# Designing a nanobody against a Bacillota Se/S carrier protein-like domain

The target is a Se/S carrier protein-like domain-containing protein from Bacillota.

Target sequence: MTLYIKVGSITNAQRSQRSLRQKGYKSIIKKLENPSPQDGCGYMVVVNTYTEEPISILIKEGIQIRGVERK

Starting nanobody, numbered sequentially along the chain: QVQLQESGGGLEQPGGSLRLSCATSGVSIGGNYIGWYRQAPGKQRELVATFSSNGRTEYADFVEGRFTISRDNAKNTVYLQMNGLRPEDTAVYYCHALLILRSGTSNDAYWGQGTQVTVSS

Backbone model:
């Protein structure tokens, strides 16, 4: 299972990736290819995981999550 | 349409209690992240407490067991019981929903208008 976590800015994406790495999660940063008007220019963090723990980690770090998709 | 309406804020003394309510519409309170954030003047908005999509609760470390998040599915309402209030708890408290989809379209985050909690020394 793969989580696509929309975090807005590249700075938030980098913070997200760092925080996830500290908790043992590998992730990659991707730019939104077709952002909605609400998303604007934005970035997401992509994590392969079976749990929602990455979402909880980022919430506790104070990162504003704009949306999450699961594939 | 997703709508979140907070109530229950007010002025309280240190050590006092308040109960915040968030009436929800257009969203299931089960299966999504729904909970409370706060913003003090000059600070960034921060997590207080939330339900995760599987019904687990998450609390910020500063809560230190003083606050309890709960919900009433029949009323589509989420609550924050705040005990042991301190002056540093003074902030606008926001209800927040993060909708989670399994595939396809993007989720959006939703915020209420906020309710003021003031704890005077």
């Amino acid at each position: 299972m793969t989580l696509y976590i929309k975090v807005g800015s590249i700075t938030n994406a980098q913070r997200s990736q760092r925080s996830l790495r500290q908790k043992g999660y590998k992730s990659i940063i991707k730019k939104l290819e077709n952002p909605s008007p609400q998303d604007g220019c934005g970035y997401m963090v992509v994590v392969n995981t079976y749990t929602e723990e990455p979402i909880s980690i980022l919430i506790k770090e104070g990162i504003q999550i704009r949306g999450v998709e699961r594939k | 349409q997703v709508q979140l309406q907070e109530s229950g804020g007010g002025l309280e003394q240190p050590g006092g209690s308040l109960r915040l309510s968030c009436a929800t519409s257009g969203v299931s309170i089960g299966g999504n992240y729904i909970g409370w954030y706060r913003q003090a003047p000059g600070k960034q908005r921060e997590l207080v407490a939330t339900f995760s999509s599987n019904g687990r609760t998450e609390y910020a470390d500063f809560v230190e067991g003083r606050f309890t998040i709960s919900r009433d599915n029949a009323k589509n309402t989420v609550y924050l019981q705040m005990n042991g209030l301190r002056p540093e708890d003074t902030a606008v408290y926001y209800c927040h929903a993060l909708l989670i989809l399994r595939s396809g379209t993007s989720n959006d985050a939703y915020w209420g208008q906020g309710t003021q909690v003031t704890v005077s020394s």

Every structure and outcome here is computed, and none is measured.

## Variant 1

Problem: In the binder, S52 has no steady target contact and L98 rests against target I65. Is S52T/L98D harmful or helpful?

Solution: Harmful, by prediction, so the starting sequence remains the working design. No reliable pose emerges. Placing a charge against hydrophobic I65 may be costly, though the two changes are not separated.

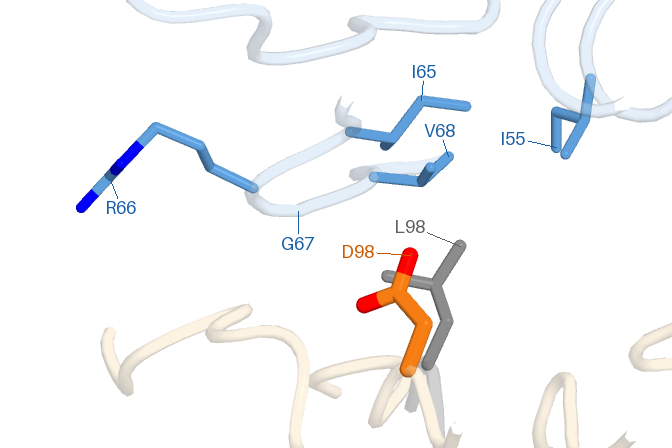
L98D near target I65 and V68, with the old side chain gray, the new one orange and target residues blue. Each close-up shows one of several predicted models, with close polar atoms joined by dashes; the text counts only contacts that most of the models share.

## Variant 2

Problem: Binder Y33 lies against I55 and I59 on a target helix, while binder Y59 grazes target K60. What would you expect Y33W/Y59E to do to binding?

Solution: Strengthen it greatly, the prediction says, and both changes are kept. W33 retains the isoleucine contacts, adds packing against target E52 and S56, and hydrogen-bonds to E52. Binder E58 gains a hydrogen bond to target S56. The larger ring may cover the helix better, although E59, still only grazing K60, could contribute.

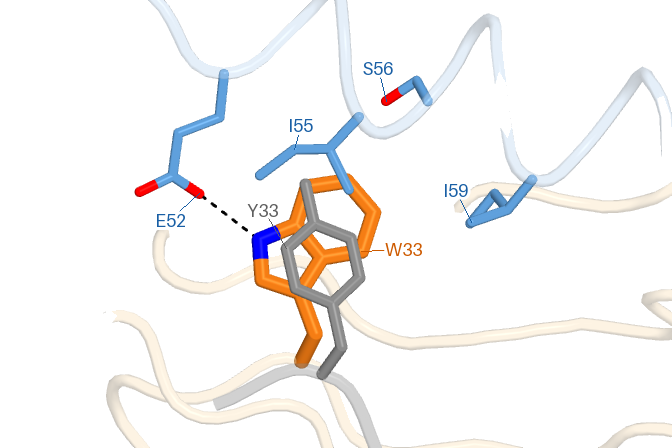
Y33W beside target E52, I55, S56 and I59.

## Variant 3

Problem: Binder G31 has no steady contact, and R102 brushes target R70 and K71. Is G31K/R102T better, worse or a tie?

Solution: Far better, as modelled, and it becomes the working design. K31 finds no steady partner and T102 makes only light contacts, but binder D108 and A109 gain backbone hydrogen bonds with target R66 as D108 loses one to V68. Removing a positive charge near R70 and K71 plausibly helps, though neither change is isolated.

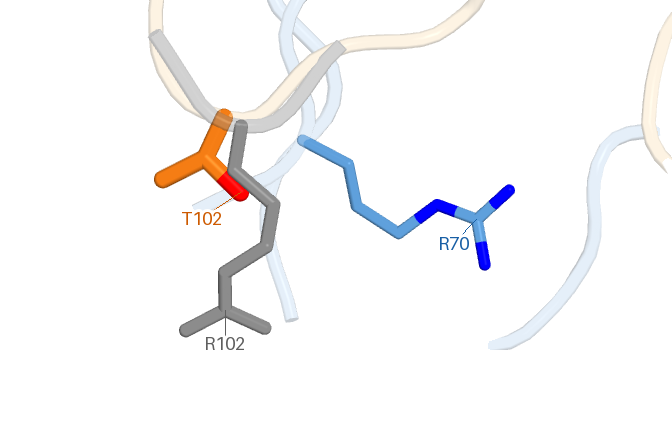
R102T beside target R70.

## Variant 4

Problem: The backbone of binder G104 hydrogen-bonds to target E69, and N107 lightly touches target R66. Is G104L/N107D a gain or a loss?

Solution: A predicted loss. L104 packs against E69 in place of that bond, D107 skims target Q38, and both backbone bonds to R66 disappear. Glycine may permit a loop shape that leucine disfavors.

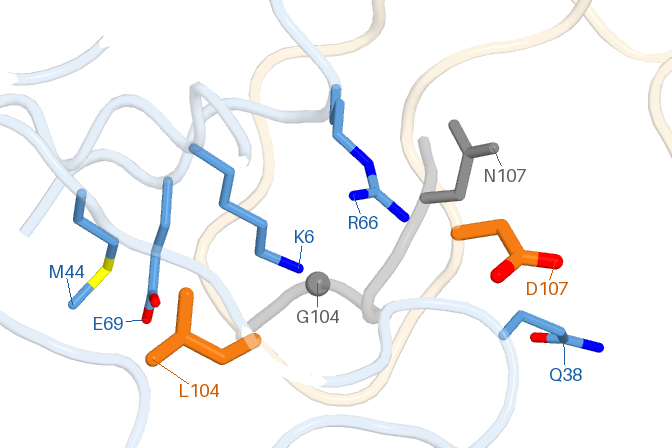
G104L/N107D near target Q38, R66 and E69.

## Variant 5

Problem: Binder I100 nestles among target E52, I55, V68 and R70, while L99 grazes target V68 and S103 grazes E69. Does L99Y/I100L/S103K bind more poorly than the working design, as a colleague suspects?

Solution: Yes, much more poorly by prediction, and without a dependable pose. The site may prefer isoleucine's branching, but any of the three changes could be responsible.

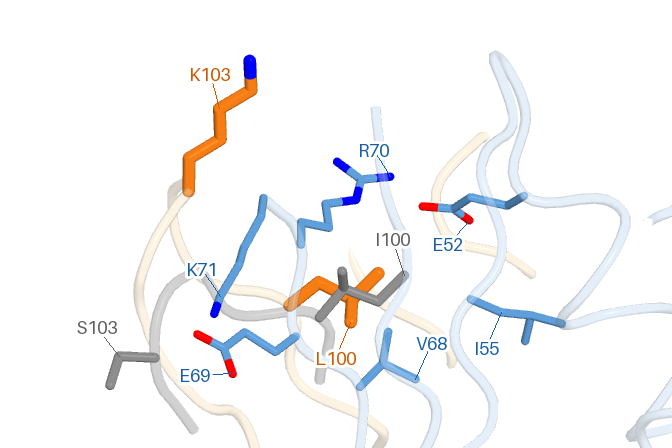
I100L/S103K near target I55, V68, E69 and R70.

## Variant 6

Problem: Binder W33 covers the target helix and hydrogen-bonds to its E52, N54 has no steady contact, and S103 brushes target E69. Does W33Y/N54S/S103R bind more tightly or more loosely?

Solution: More tightly, as computed, and all three changes carry forward. Y33 packs against target I55 and I59 and hydrogen-bonds to S56 and the E52 backbone. Binder S54 bonds to E52 through both backbone and side chain, S53 adds a backbone bond, and R103 only brushes E69. The richer network around the carboxylate may explain the gain, so tyrosine need not be superior to tryptophan.

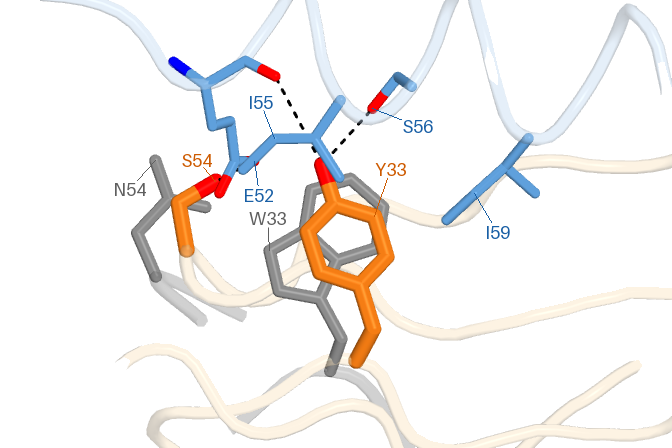
W33Y/N54S beside target E52, I55, S56 and I59.

## Variant 7

Problem: Binder R56 forms a salt bridge with target E52, L98 sits against target I65, G67 and V68, and T102 skims target E69 to K71. Is R56H/L98W/T102D harmful or helpful?

Solution: Very harmful, the prediction suggests, with no trustworthy pose. Mostly neutral histidine would probably forfeit the salt bridge, and tryptophan may crowd the leucine's site.

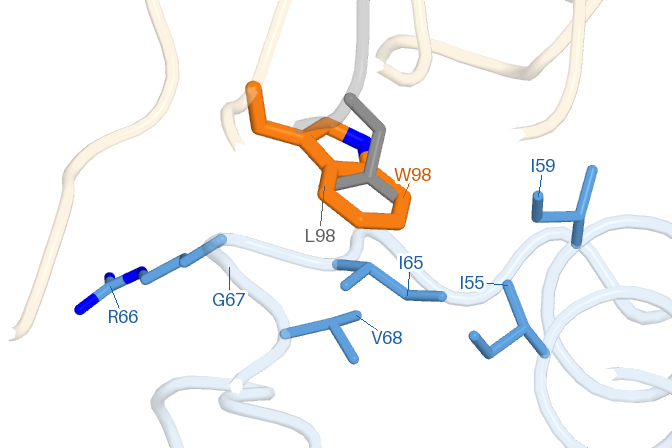
L98W near target I65, G67 and V68.

## Variant 8

Problem: Binder E58 packs against and hydrogen-bonds to target S56, and binder S106 does likewise with target D39. What, if anything, should E58D/S106T do to binding?

Solution: Probably nothing: predicted binding is about the same, and the working design stays. Both hydrogen bonds survive, with D58 now leaning on target K60. These conservative changes seem to preserve the relevant chemistry, a carboxylate and a hydroxyl.

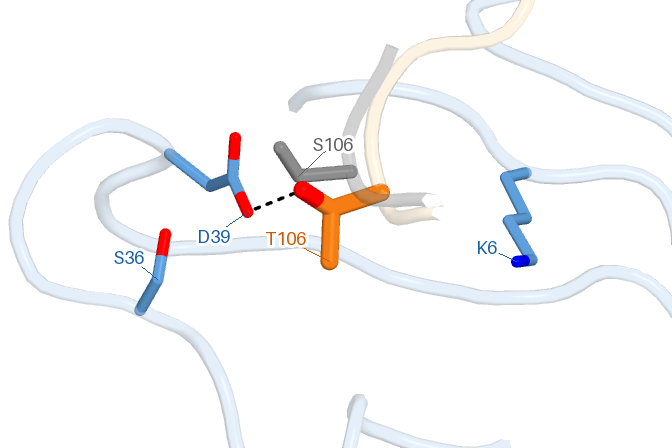
S106T near target K6, S36 and D39.

## Variant 9

Problem: Binder S53 hydrogen-bonds to target E52, while L99 and R103 lightly touch target V68 and E69, respectively. Would you tag S53T/L99K/R103M better, worse or tied?

Solution: Far worse, as modelled. Threonine's extra methyl might disturb the network around E52, but without a reliable pose the cause remains open.

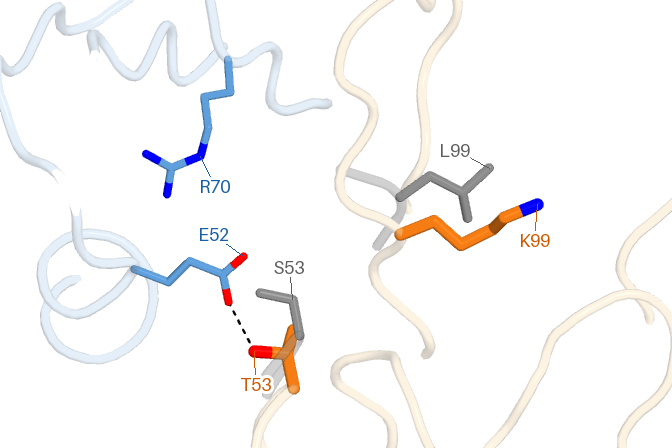
S53T/L99K near target E52 and R70.

## Variant 10

Problem: Binder Y33 packs and hydrogen-bonds along the target helix, and R56 pairs with target E52. Is Y33R/R56L a gain or a loss, in your view?

Solution: A large predicted loss. R33 takes over the salt bridge to E52 but lacks tyrosine's contacts with target S56 and I59, and L56 has no steady partner. Relocating the charge apparently cannot replace an aromatic ring and an arginine working together.

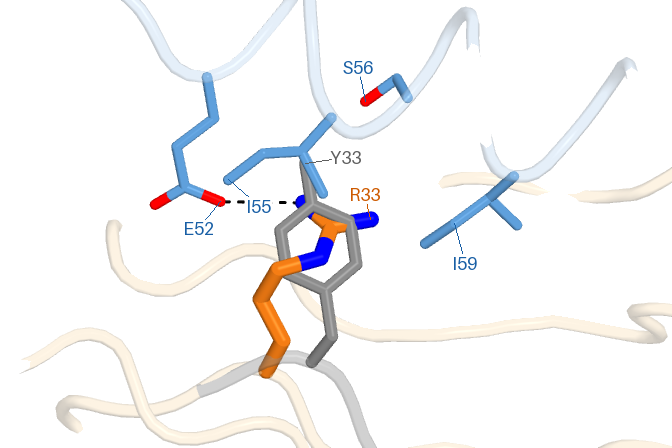
Y33R beside target E52, I55, S56 and I59.

## Variant 11

Problem: Binder N107 grazes target R66, and D108 pairs with it backbone to backbone. Is my colleague justified in thinking N107D/D108Y binds more poorly?

Solution: Yes, predicted binding is far weaker. D107 has no steady contact, Y108 merely skims target R66 and G67, and binder G104 loses its bond to E69. A change of side chains can apparently unseat a loop's backbone.

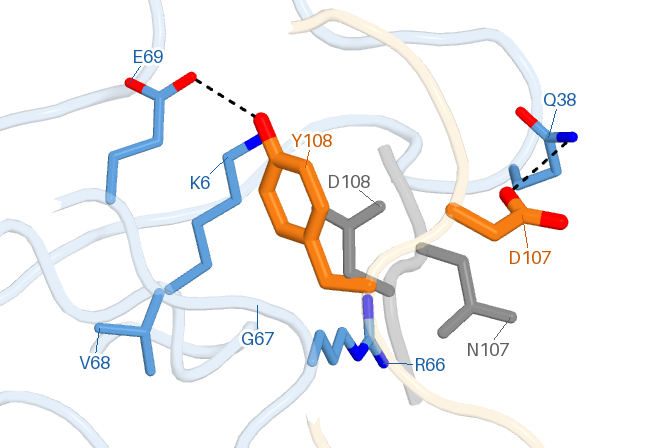
N107D/D108Y near target Q38, R66 and G67.

## Variant 12

Problem: Binder L98 contacts target I65, G67 and V68, and D108 bonds to the target's R66 backbone. Would L98F/D108E bind more tightly or more loosely?

Solution: Much more loosely, by prediction. F98 also reaches target I55, but E108 loses the backbone bond and sits near negatively charged target D39. Binder Y33 loses its hydrogen bonds too. Extra packing seemingly fails to offset repulsion and disturbed helix contacts.

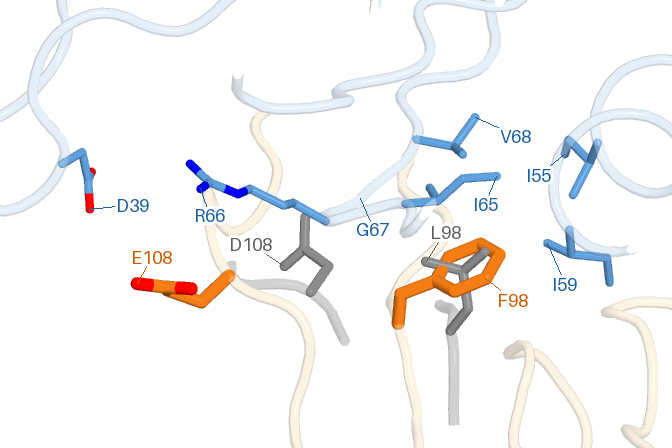
L98F/D108E near target D39, I55, I65 and R66.

## Variant 13

Problem: Binder S53 hydrogen-bonds to target E52, and L101 pairs its backbone with target V68 and R70. Is S53Q/L101T harmful or helpful?

Solution: Very harmful, as computed. T101 keeps the pairing, but Q53 hardly reaches E52, and binder I100 stops packing against R70. Glutamine is probably too long to reproduce serine's close bonds.

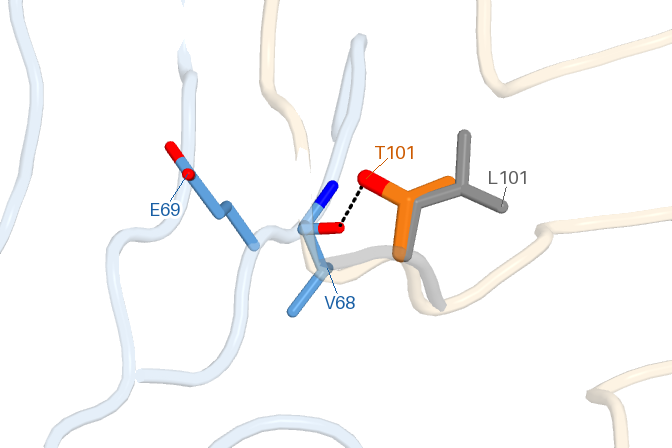
L101T beside target V68 and E69.

## Variant 14

Problem: Binder L101 and D108 make backbone bonds to the target strand spanning R66 to R70. What would you expect L101V/D108L to do to binding?

Solution: Weaken it greatly, according to the prediction. Both keep their backbone bonds and add packing, V101 on target E69 and L108 on G67, while binder I100 trades R70 for I55. These contacts do not explain so large a loss.

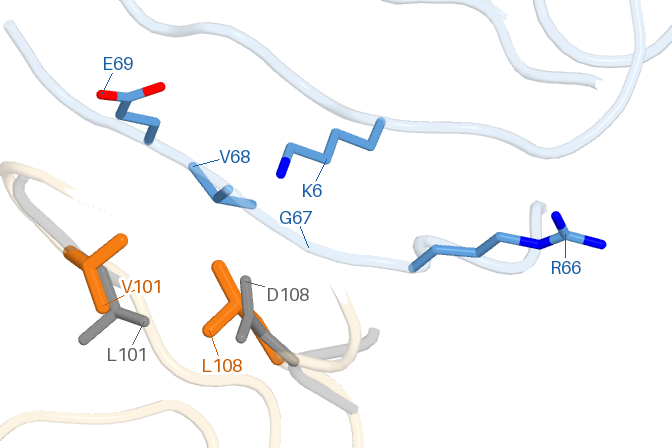
L101V/D108L near target R66, G67, V68 and E69.

## Variant 15

Problem: Binder L98 covers target I65, G67 and V68, and R103 brushes target E69. Is L98D/R103K better, worse or a tie?

Solution: Far worse by prediction, with no credible pose. R103K preserves the charge, so suspicion falls on burying aspartate against a nonpolar patch, as in variant 1.

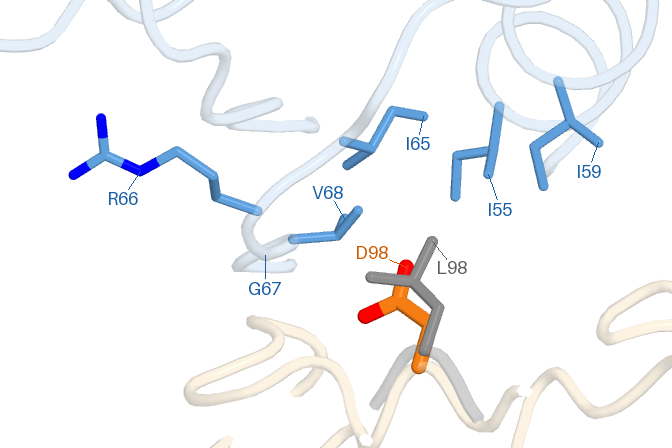
L98D laid onto the earlier design's pose, near target I65, G67 and V68.

## Variant 16

Problem: Binder S53 bonds to target E52, and R103 skims target E69. Is S53K/R103S a gain or a loss?

Solution: A large computed loss, and the pose is uncertain. Although lysine complements E52 in charge, every variant replacing S53 has fared badly, suggesting that fit matters more here.

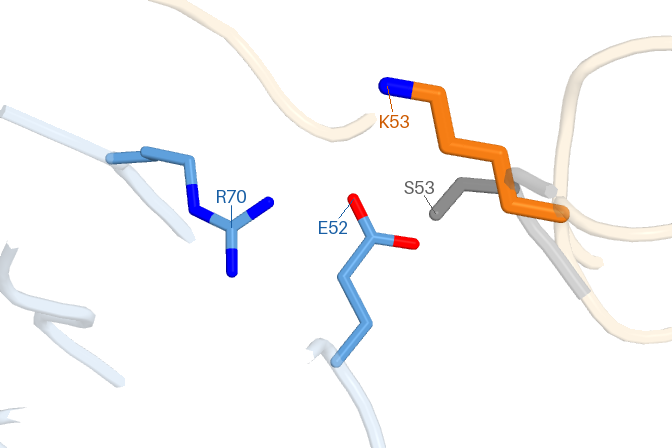
S53K near target E52 and R70.

## Variant 17

Problem: Binder L99 grazes target V68, and D108 bonds to the target's R66 backbone. A colleague expects L99F/D108E to bind more poorly; do you agree?

Solution: The prediction does, by a wide margin. F99 still only grazes V68. E108 gains a salt bridge with target K6 but loses its backbone bond and approaches like-charged E69, while binder T105 loses its bond to K6. The longer acid may displace the loop.

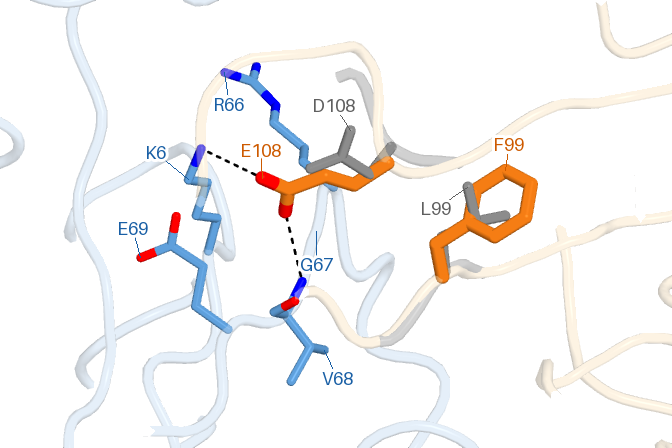
L99F/D108E near target K6, R66, V68 and E69.

## Variant 18

Problem: Binder S54 hydrogen-bonds to target E52, and R56 forms a salt bridge with it. Does S54D/R56S bind more tightly or more loosely?

Solution: Far more loosely, as modelled. Neither new residue holds a steady contact, and binder S53 loses its backbone bond to E52. Adding an acid while removing a base probably makes this loop inhospitable to glutamate.

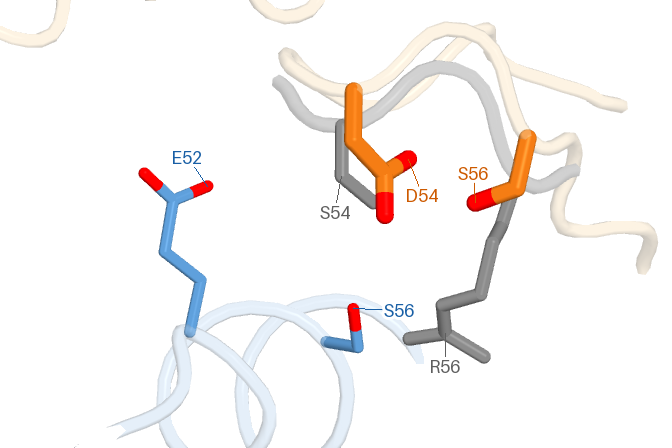
S54D/R56S near target E52 and S56.

## Variant 19

Problem: Binder G104 bonds through its backbone to target E69, and S106 hydrogen-bonds to target D39. Is G104H/S106W harmful or helpful?

Solution: Very harmful, by prediction. H104 keeps the backbone bond, but W106 leaves D39 to lie against target K6 and L32. Losing the small hydroxyl side chain, glycine's flexibility or both may be responsible.

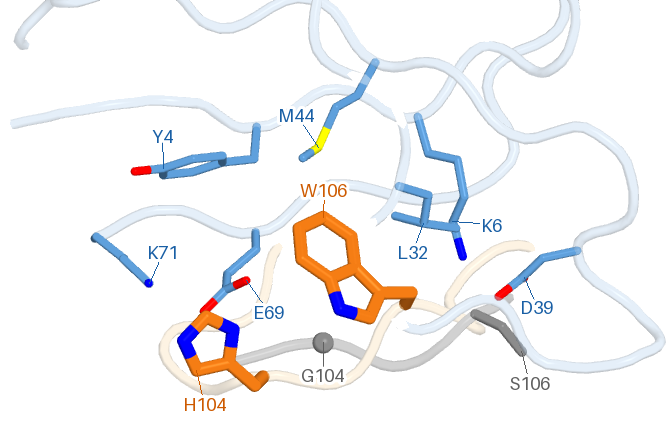
G104H/S106W near target K6, L32, D39 and E69, with the old binder laid onto the new pose.

## What the predictions favor

The best design overall is variant 6. It carries G31K/N54S/Y59E/R102T/S103R and is predicted to bind far better than the start.

Final sequence: QVQLQESGGGLEQPGGSLRLSCATSGVSIGKNYIGWYRQAPGKQRELVATFSSSGRTEEADFVEGRFTISRDNAKNTVYLQMNGLRPEDTAVYYCHALLILTRGTSNDAYWGQGTQVTVSS

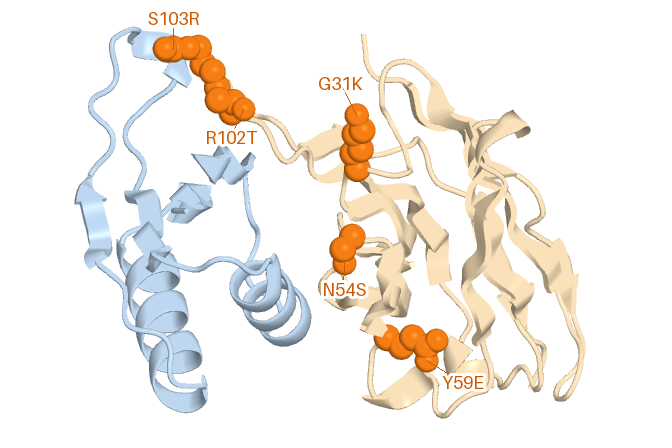
The final complex, with the target pale blue, the binder pale orange and side chains that differ from the start as orange spheres.

Because the changes came in groups, preferences at single positions are inferences. On the target helix, the predictions favor an aromatic residue at binder position 33 against I55 and I59. They also favor surrounding target E52 with the binder's small serines at 52 to 54 and its positive R56. Either acid serves at binder position 58.

Along the target strand, they favor moderately sized hydrophobic residues at binder 98 and 100, with backbone pairing from L101, D108 and A109. Glycine at binder 104 and serine or threonine at 106, facing target D39, appear to suit this loop.

In the binder, the predictions argue against charge or extra bulk at 98, larger residues at 53, an acid at 54, and replacing R56 or D108, even when the variant gains new contacts.